Changes at the interface of a 73-residue minibinder for an EthD family reductase

The target is an EthD family reductase from a Rhodospirillaceae bacterium; the sequence shown may be one domain of it.

Target sequence: MSENILVVLTNPVAGKEDEFNDWYSNIHIQEICQLSGFKSAQRFKLGDAQMGPGGAHGYLAIYEIDGDPAAALEALKAARPDLNMTDALDRDTTSVLTFGAITAKVTAS

Starting binder sequence: SQQAEQQAVQQVWNPFARLLRNGLKKPLVRAARKAILKLLKNASPAERKVIRRVLRYLARNRRYRRVYRRIFG

A model of the two together, with the target as the first chain:
Amino acid sequence: MSENILVVLTNPVAGKEDEFNDWYSNIHIQEICQLSGFKSAQRFKLGDAQMGPGGAHGYLAIYEIDGDPAAALEALKAARPDLNMTDALDRDTTSVLTFGAITAKVTAS
Amino acid sequence: SQQAEQQAVQQVWNPFARLLRNGLKKPLVRAARKAILKLLKNASPAERKVIRRVLRYLARNRRYRRVYRRIFG
């Protein structure tokens, strides 16, 4: 169980969803996952089944952080000039947050 | 399938990331070369397409190209 995660909510630029997903899945999550302080990554698409109105984002990436989240964020900031950043990402709606676990993982039997 | 393509992409990045973290030690370089060449040989056409896209990126990007050249240059 990771004690900390990075949560990234995103949208593609209208009309560029295929380019956005190709970049994100094949390049971006791999680049981030290899940085110091990151140990895993997974992407999710907003599902059709919801309890109410959908959210403002069509896509989610969750990264497990290994160790101090501040150090992981500094590694990301330092790498950012060299990262491949696509024009297909809508930067205006991108949300980036870290969260820390406050329980053990609870699993169904 | 998309899942198979994603697994193939991961199999390129893993040995490459290992070299970035651990340095360009000869056994690791040899292992990375062997693993990636075997992956390309066994890949489906769709998998090979995404693998080559990733390899092209790694060859061109200043963060990765020194490691790429040690493996393939």

The structures described here were computed, and so was every verdict on whether a change strengthened, weakened or preserved binding; nothing was measured.

The first mutant carried a single change, Y64W, in the last helix of the binder, with the starting design as the baseline. The modelled interface improved. In the starting design, binder Y64 hydrogen-bonded to target E31 and also packed against it. W64 kept the hydrogen bond, although the close packing was no longer seen, and binder R53 lost its packing on target D22 while keeping its salt bridge there. The contacts alone do not account for the gain; tryptophan's larger aromatic surface, which can still offer a hydrogen bond, may be part of it. Y64W was carried forward into the baseline.

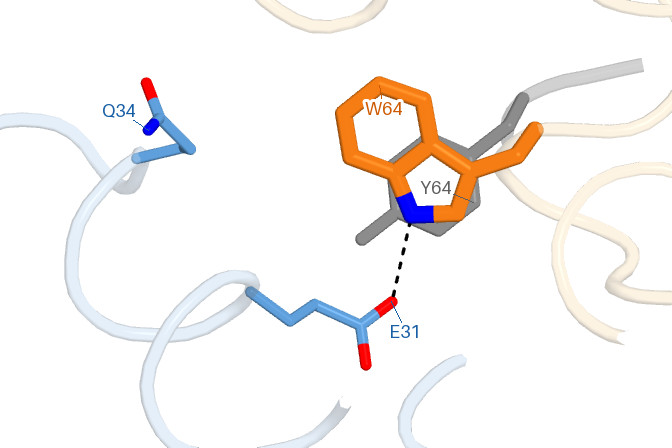
Close-up of Y64W, with the old side chain in gray, the new one in orange and target residues E31 and Q34 in blue. Dashes in these pictures mark polar contacts in a single prediction; the discussion ignores those that don't recur across predictions.

A17G altered the first helix of the binder, at a position facing target Q34. The modelled interface improved greatly. A17 had packed on Q34, whereas G17, with no side chain, made only slight contact with it. Nearby, binder N14 gained a hydrogen bond to Q34, and binder R21 gained one to the backbone of the same residue. Binder Q10 lost its hydrogen bond to target Q30. A likely reason for the gain is that removing the methyl group made room for polar neighbors to reach Q34. This mutant became the new baseline.

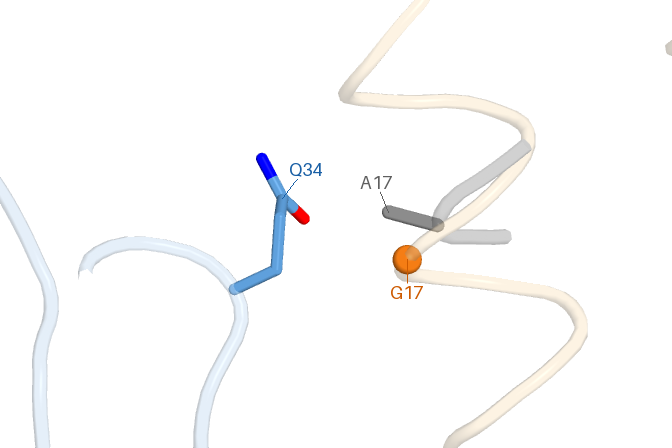
Close-up of A17G beside target residue Q34.

The following mutant combined four changes: Q10F and R21I in the first helix, Y57R in the third helix, and R63Q in the loop before the last helix. The modelled interface deteriorated severely, and the baseline stayed as it was. In that baseline, Y57 packed on target I27, E31 and N84 and hydrogen-bonded to E31; R21 hydrogen-bonded to Q34, both to its side chain and to its backbone; R63 packed on target A79 and D82; and Q10 made only light contact with Q30. The mutant could not be placed on the target with confidence, so its new contacts cannot be read. Losing the aromatic ring at 57 and the polar group at 21 may both have hurt, but the four changes came together and their shares cannot be separated.

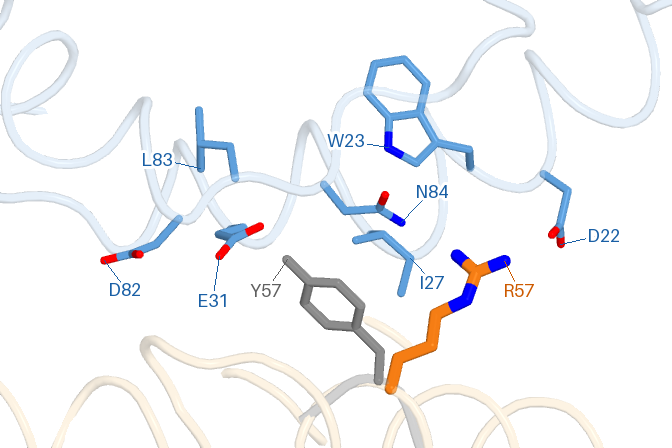
Close-up of Y57R, laid onto the earlier design's pose, with target residues D22, W23, I27, E31, D82, L83 and N84.

K38E reversed a charge in the second helix of the binder. The modelled interface was essentially unchanged, and the baseline was kept. Neither K38 nor E38 made a steady contact with the target, which probably explains why even a full swap from positive to negative mattered so little.

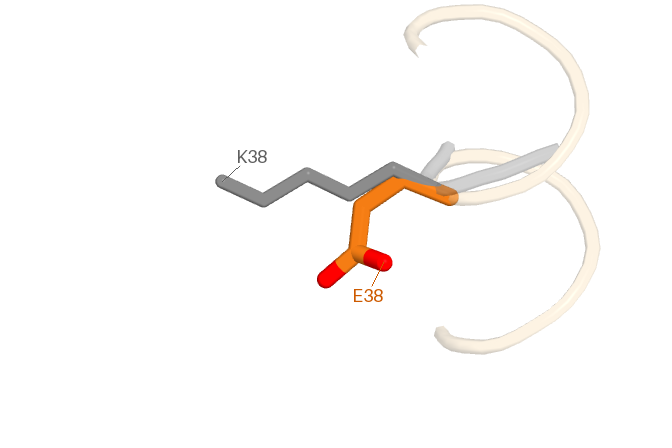
Close-up of K38E, where no target residue lies close enough to be drawn.

L24V trimmed a greasy side chain in the loop after the first helix. Again there was little to separate the mutant from the baseline, which stayed in place: the modelled interface neither improved nor deteriorated noticeably. The target was not in steady contact with either side chain. The change was also mild, one hydrophobic residue for a slightly smaller one, so a small effect is unsurprising.

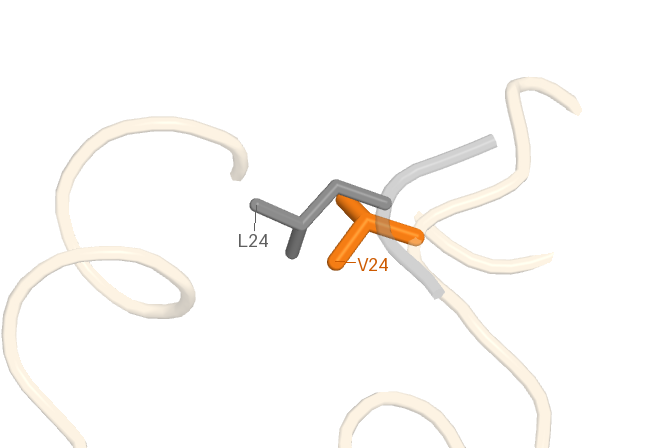
Close-up of L24V, with no target residue near enough to be shown.

With E5Q, a negative charge near the start of the first helix gave way to a neutral side chain of similar size. The modelled interface held about level, and the change was not carried forward. Position 5 had no steady contact with the target before or after, so the lost charge probably had nothing close by on the target to act on.

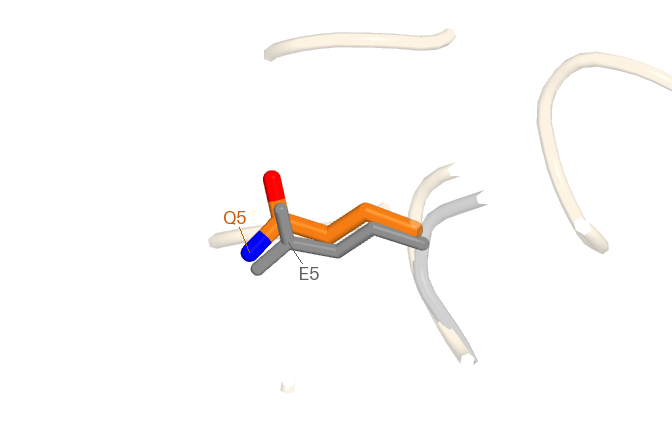
Close-up of E5Q, a position with no target residue within drawing distance.

W13R replaced a large aromatic residue in the middle of the first helix with a long, charged one. The modelled interface deteriorated severely, so the baseline remained. W13 had packed on target I27, Q30, E31 and Q34, and its side chain had hydrogen-bonded to the backbone of N26. With R13 the model no longer gave a trustworthy placement on the target. Arginine could in principle be drawn to E31, but it lacks tryptophan's broad aromatic surface, and that loss is the likeliest reason for the collapse.

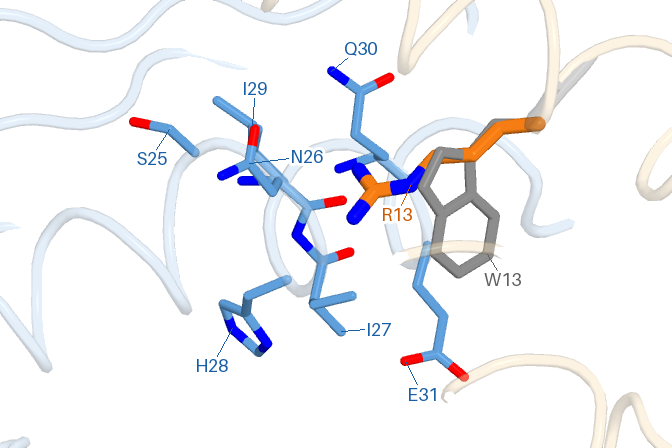
Close-up of W13R, laid onto the earlier design's pose, with target residues S25, N26, I27, H28, I29, Q30 and E31.

Another mutant joined P15H in the first helix, K26E and K38E in the second, and R53K in the third. The modelled interface improved, and all four changes entered the baseline. Only position 53 touched the target steadily: R53 had formed a salt bridge with target D22, and K53 formed one too. Elsewhere, R21 lost its hydrogen bond to the backbone of Q34 but kept the one to its side chain, and R63 no longer packed on D82. Keeping a positive charge opposite D22 fits an interface that survived, but it does not explain a gain. K38E had made little difference alone on the earlier baseline, and nothing isolates the other three, so the source of the improvement stays open.

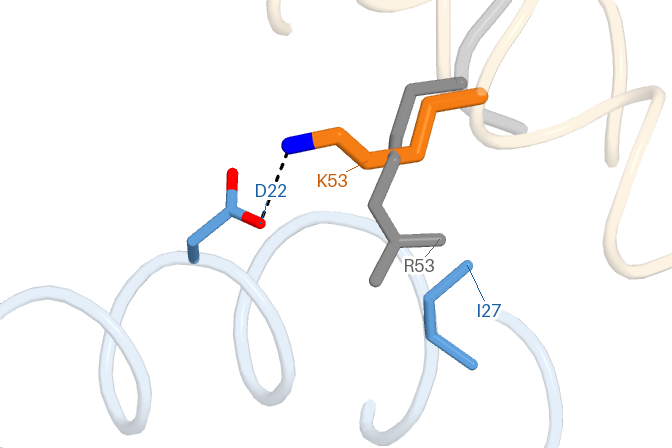
Close-up of R53K, with target residues D22 and I27.

V50Q placed a polar side chain in the third helix of the binder, next to target N26. The modelled interface deteriorated, and the baseline stood. V50 had packed on N26; Q50 exchanged that packing for a hydrogen bond to the same residue, while R21 regained its bond to the backbone of Q34. On paper this looks like a fair trade. The prediction suggests otherwise, perhaps because a small hydrophobic side chain is cheaper to bury here than a longer polar one.

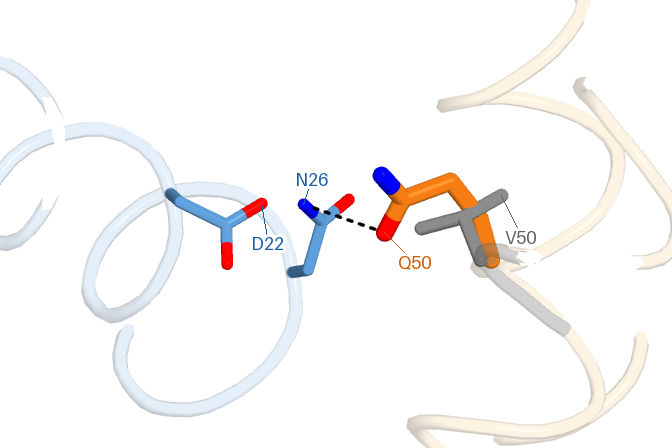
Close-up of V50Q, with target residues D22 and N26.

Four changes in the first helix came next: Q10R, V12I, W13F and G17F. The modelled interface deteriorated severely, leaving the baseline untouched. W13 had by now been packing on I27, Q30 and E31, with its hydrogen bond to the backbone of N26 intact. Q10 and G17 lay lightly against Q30 and Q34, and V12 had no steady contact. No reliable placement of the mutant emerged. Phenylalanine cannot make tryptophan's side-chain hydrogen bond, and a bulky ring at 17 fills the space that glycine leaves open; either could have contributed, but the mutant does not say which did.

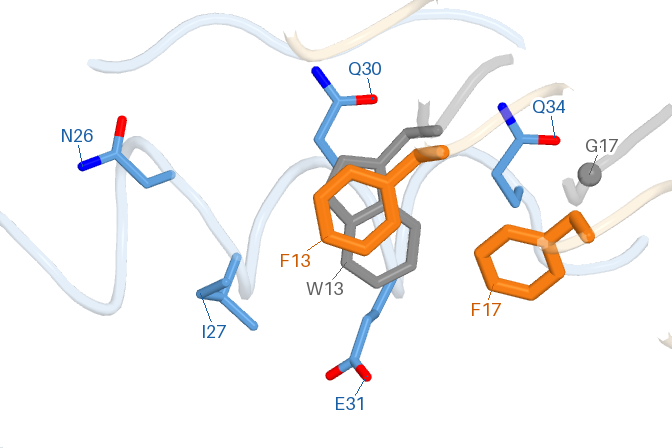
Close-up of W13F and G17F, with target residues N26, I27, Q30, E31 and Q34.

V9H put a polar ring near the start of the contact face of the first helix. The modelled interface deteriorated severely, and the change was dropped. Yet the contacts looked richer, not poorer. V9 had packed on target N26 and Q30; H9 packed on both and added a hydrogen bond to N26, while Q10 now packed on Q30 and R21 hydrogen-bonded to the backbone of Q34. The contacts therefore do not explain the result. One possibility is the cost of burying a polar ring where a compact hydrophobic residue had been.

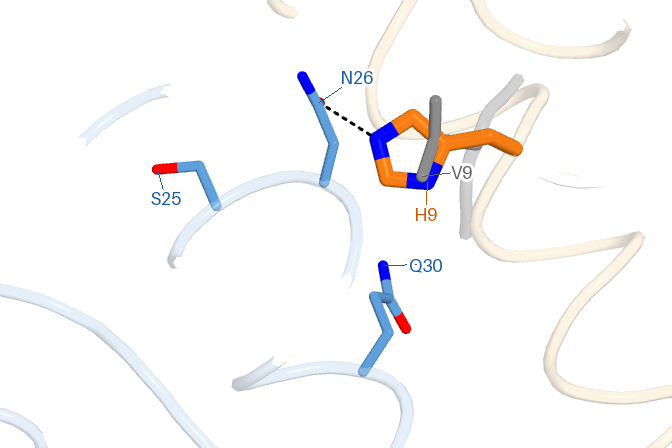
Close-up of V9H, with target residues S25, N26 and Q30.

Q10N shortened a polar side chain one position further along the same helix. The modelled interface stayed about the same, and the baseline was retained. Q10 had only grazed Q30, whereas N10 hydrogen-bonded to it. The added bond brought no clear benefit, perhaps because a polar contact at the edge of an interface replaces one with water and gains little.

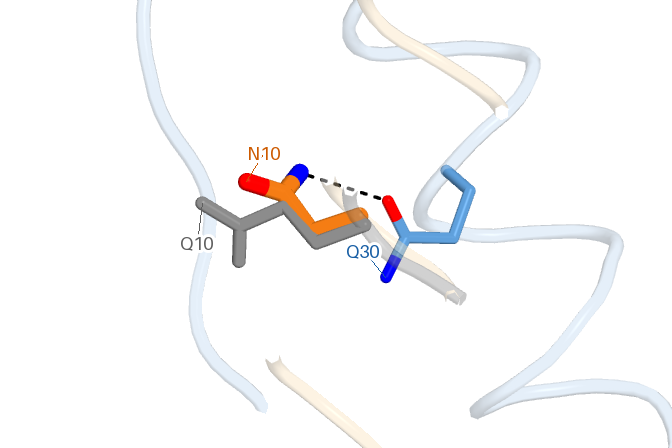
Close-up of Q10N, with target residue Q30.

R62P removed a positive charge from the loop before the last helix. The modelled interface was largely unaffected, and the baseline did not change. R62 had both packed on target D82 and formed a salt bridge with it; P62 kept the packing and lost the salt bridge. This salt bridge therefore seems to add little to the predicted binding, possibly because the charges are exposed to water.

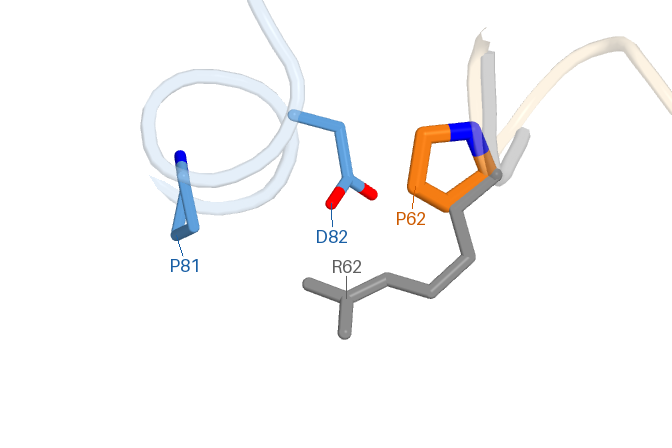
Close-up of R62P, with target residues P81 and D82.

One mutant spread its changes more widely: Q10R and G17F in the first helix, L24G in the loop after it, and W64F in the last helix. The modelled interface deteriorated severely, and none of the four was kept. Here the contacts could be read. F17 packed on target E31 and Q34, more than G17 had done, but F64 only brushed E31, where W64 had hydrogen-bonded to E31 and packed on E31 and Q34. R10 touched Q30 as lightly as Q10 had, position 24 remained without steady contact, and R63 packed on D82. The lost hydrogen bond and packing at 64 offer a plausible reason, though the changes were not tested apart.

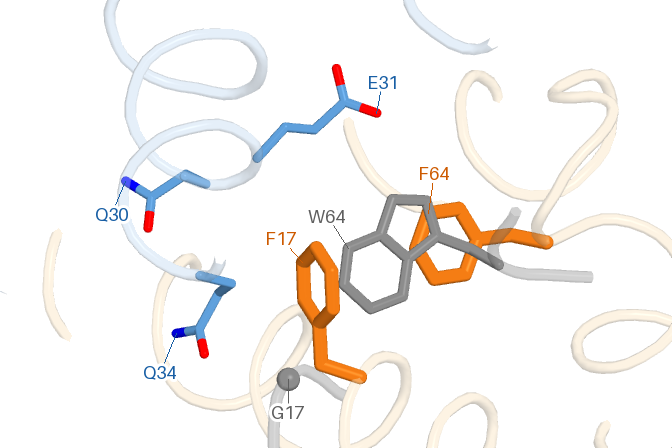
Close-up of W64F and G17F, with target residues Q30, E31 and Q34.

V9I, V54L, N61D and R62F were then combined, covering the first helix, the third helix and the loop before the last. The modelled interface deteriorated severely, and the baseline held. V9 had packed on N26 and Q30, V54 on N26, and R62 on D82 with a salt bridge; the side chain of N61 had hydrogen-bonded to the backbone of D82. The mutant had no dependable placement on the target. N61D sets a negative charge near the negative D82, a likely source of repulsion, but the larger side chains at 9 and 54 may also have crowded N26, and nothing separates these effects.

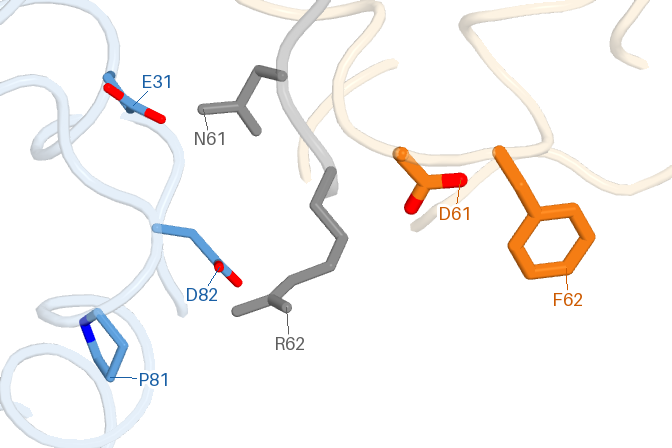
Close-up of R62F and N61D, laid onto the earlier design's pose, with target residues E31, P81 and D82.

R21L, V50I, K53M and R63F together swapped three positive residues for hydrophobic ones and enlarged a valine. The modelled interface deteriorated severely, and the baseline was kept. R21 had hydrogen-bonded to Q34, K53 had formed the salt bridge with D22, V50 had packed on N26, and R63 had lightly touched E31, L35, A79 and D82. The model gave no placement that could be relied on. Removing positive charge from a binder that faces acidic residues such as D22 is a reasonable suspect, but the blame cannot be assigned to any one change.

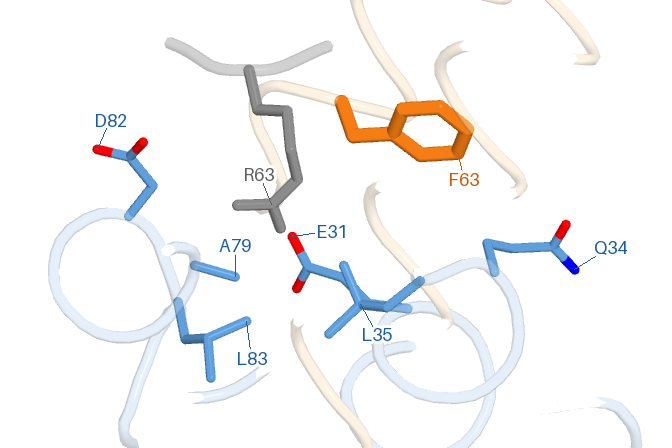
Close-up of R63F, laid onto the earlier design's pose, with target residues E31, Q34, L35, A79, D82 and L83.

The best design overall was therefore the mutant that added P15H, K26E, K38E and R53K to Y64W and A17G. Its modelled interface was far better than that of the starting design.

Final binder sequence: SQQAEQQAVQQVWNHFGRLLRNGLKEPLVRAARKAILELLKNASPAERKVIRKVLRYLARNRRWRRVYRRIFG

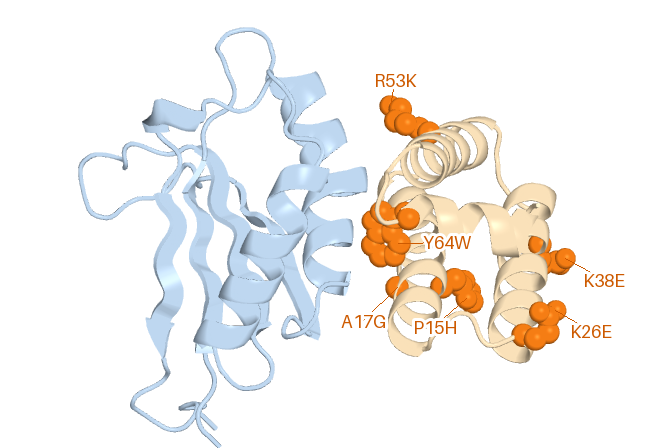
The whole final complex, with the target in pale blue, the binder in pale orange and the side chains that differ from the start as orange spheres.

The predictions favor a binder that lays its first and third helices against the target helix running from D22 to Q34, with its last helix and the loop before it reaching E31 and D82. Position 13 calls for tryptophan: arginine alone was predicted to be ruinous, and phenylalanine appeared only in a mutant that failed. Position 9 favors valine over histidine, and position 50 favors valine over glutamine, even though both polar replacements gained a hydrogen bond to N26. Isoleucine at either position, like leucine at 54, was seen only in failed combinations, so the case against larger hydrophobic residues is suggestive at most.

At 17, glycine was clearly preferred to alanine, and phenylalanine appeared only in failed groups. At 64, tryptophan was preferred to tyrosine, while phenylalanine, which cannot hydrogen-bond through its side chain, was part of a failure. Tyrosine at 57, asparagine at 61 and a polar, positive residue at 21 are worth keeping, though the evidence comes only from combined changes. Position 53 seems to want a positive charge facing D22, since lysine preserved the salt bridge that arginine had made; methionine there was tested only within a failed group.

Other positions are more forgiving. Asparagine served about as well as glutamine at 10, and proline about as well as arginine at 62, despite a lost salt bridge. Single changes at 5, 24 and 38, away from the target, made little difference. What the predictions advise against most clearly is trading buried hydrophobic or aromatic surface for polar groups, even when the new contacts look attractive.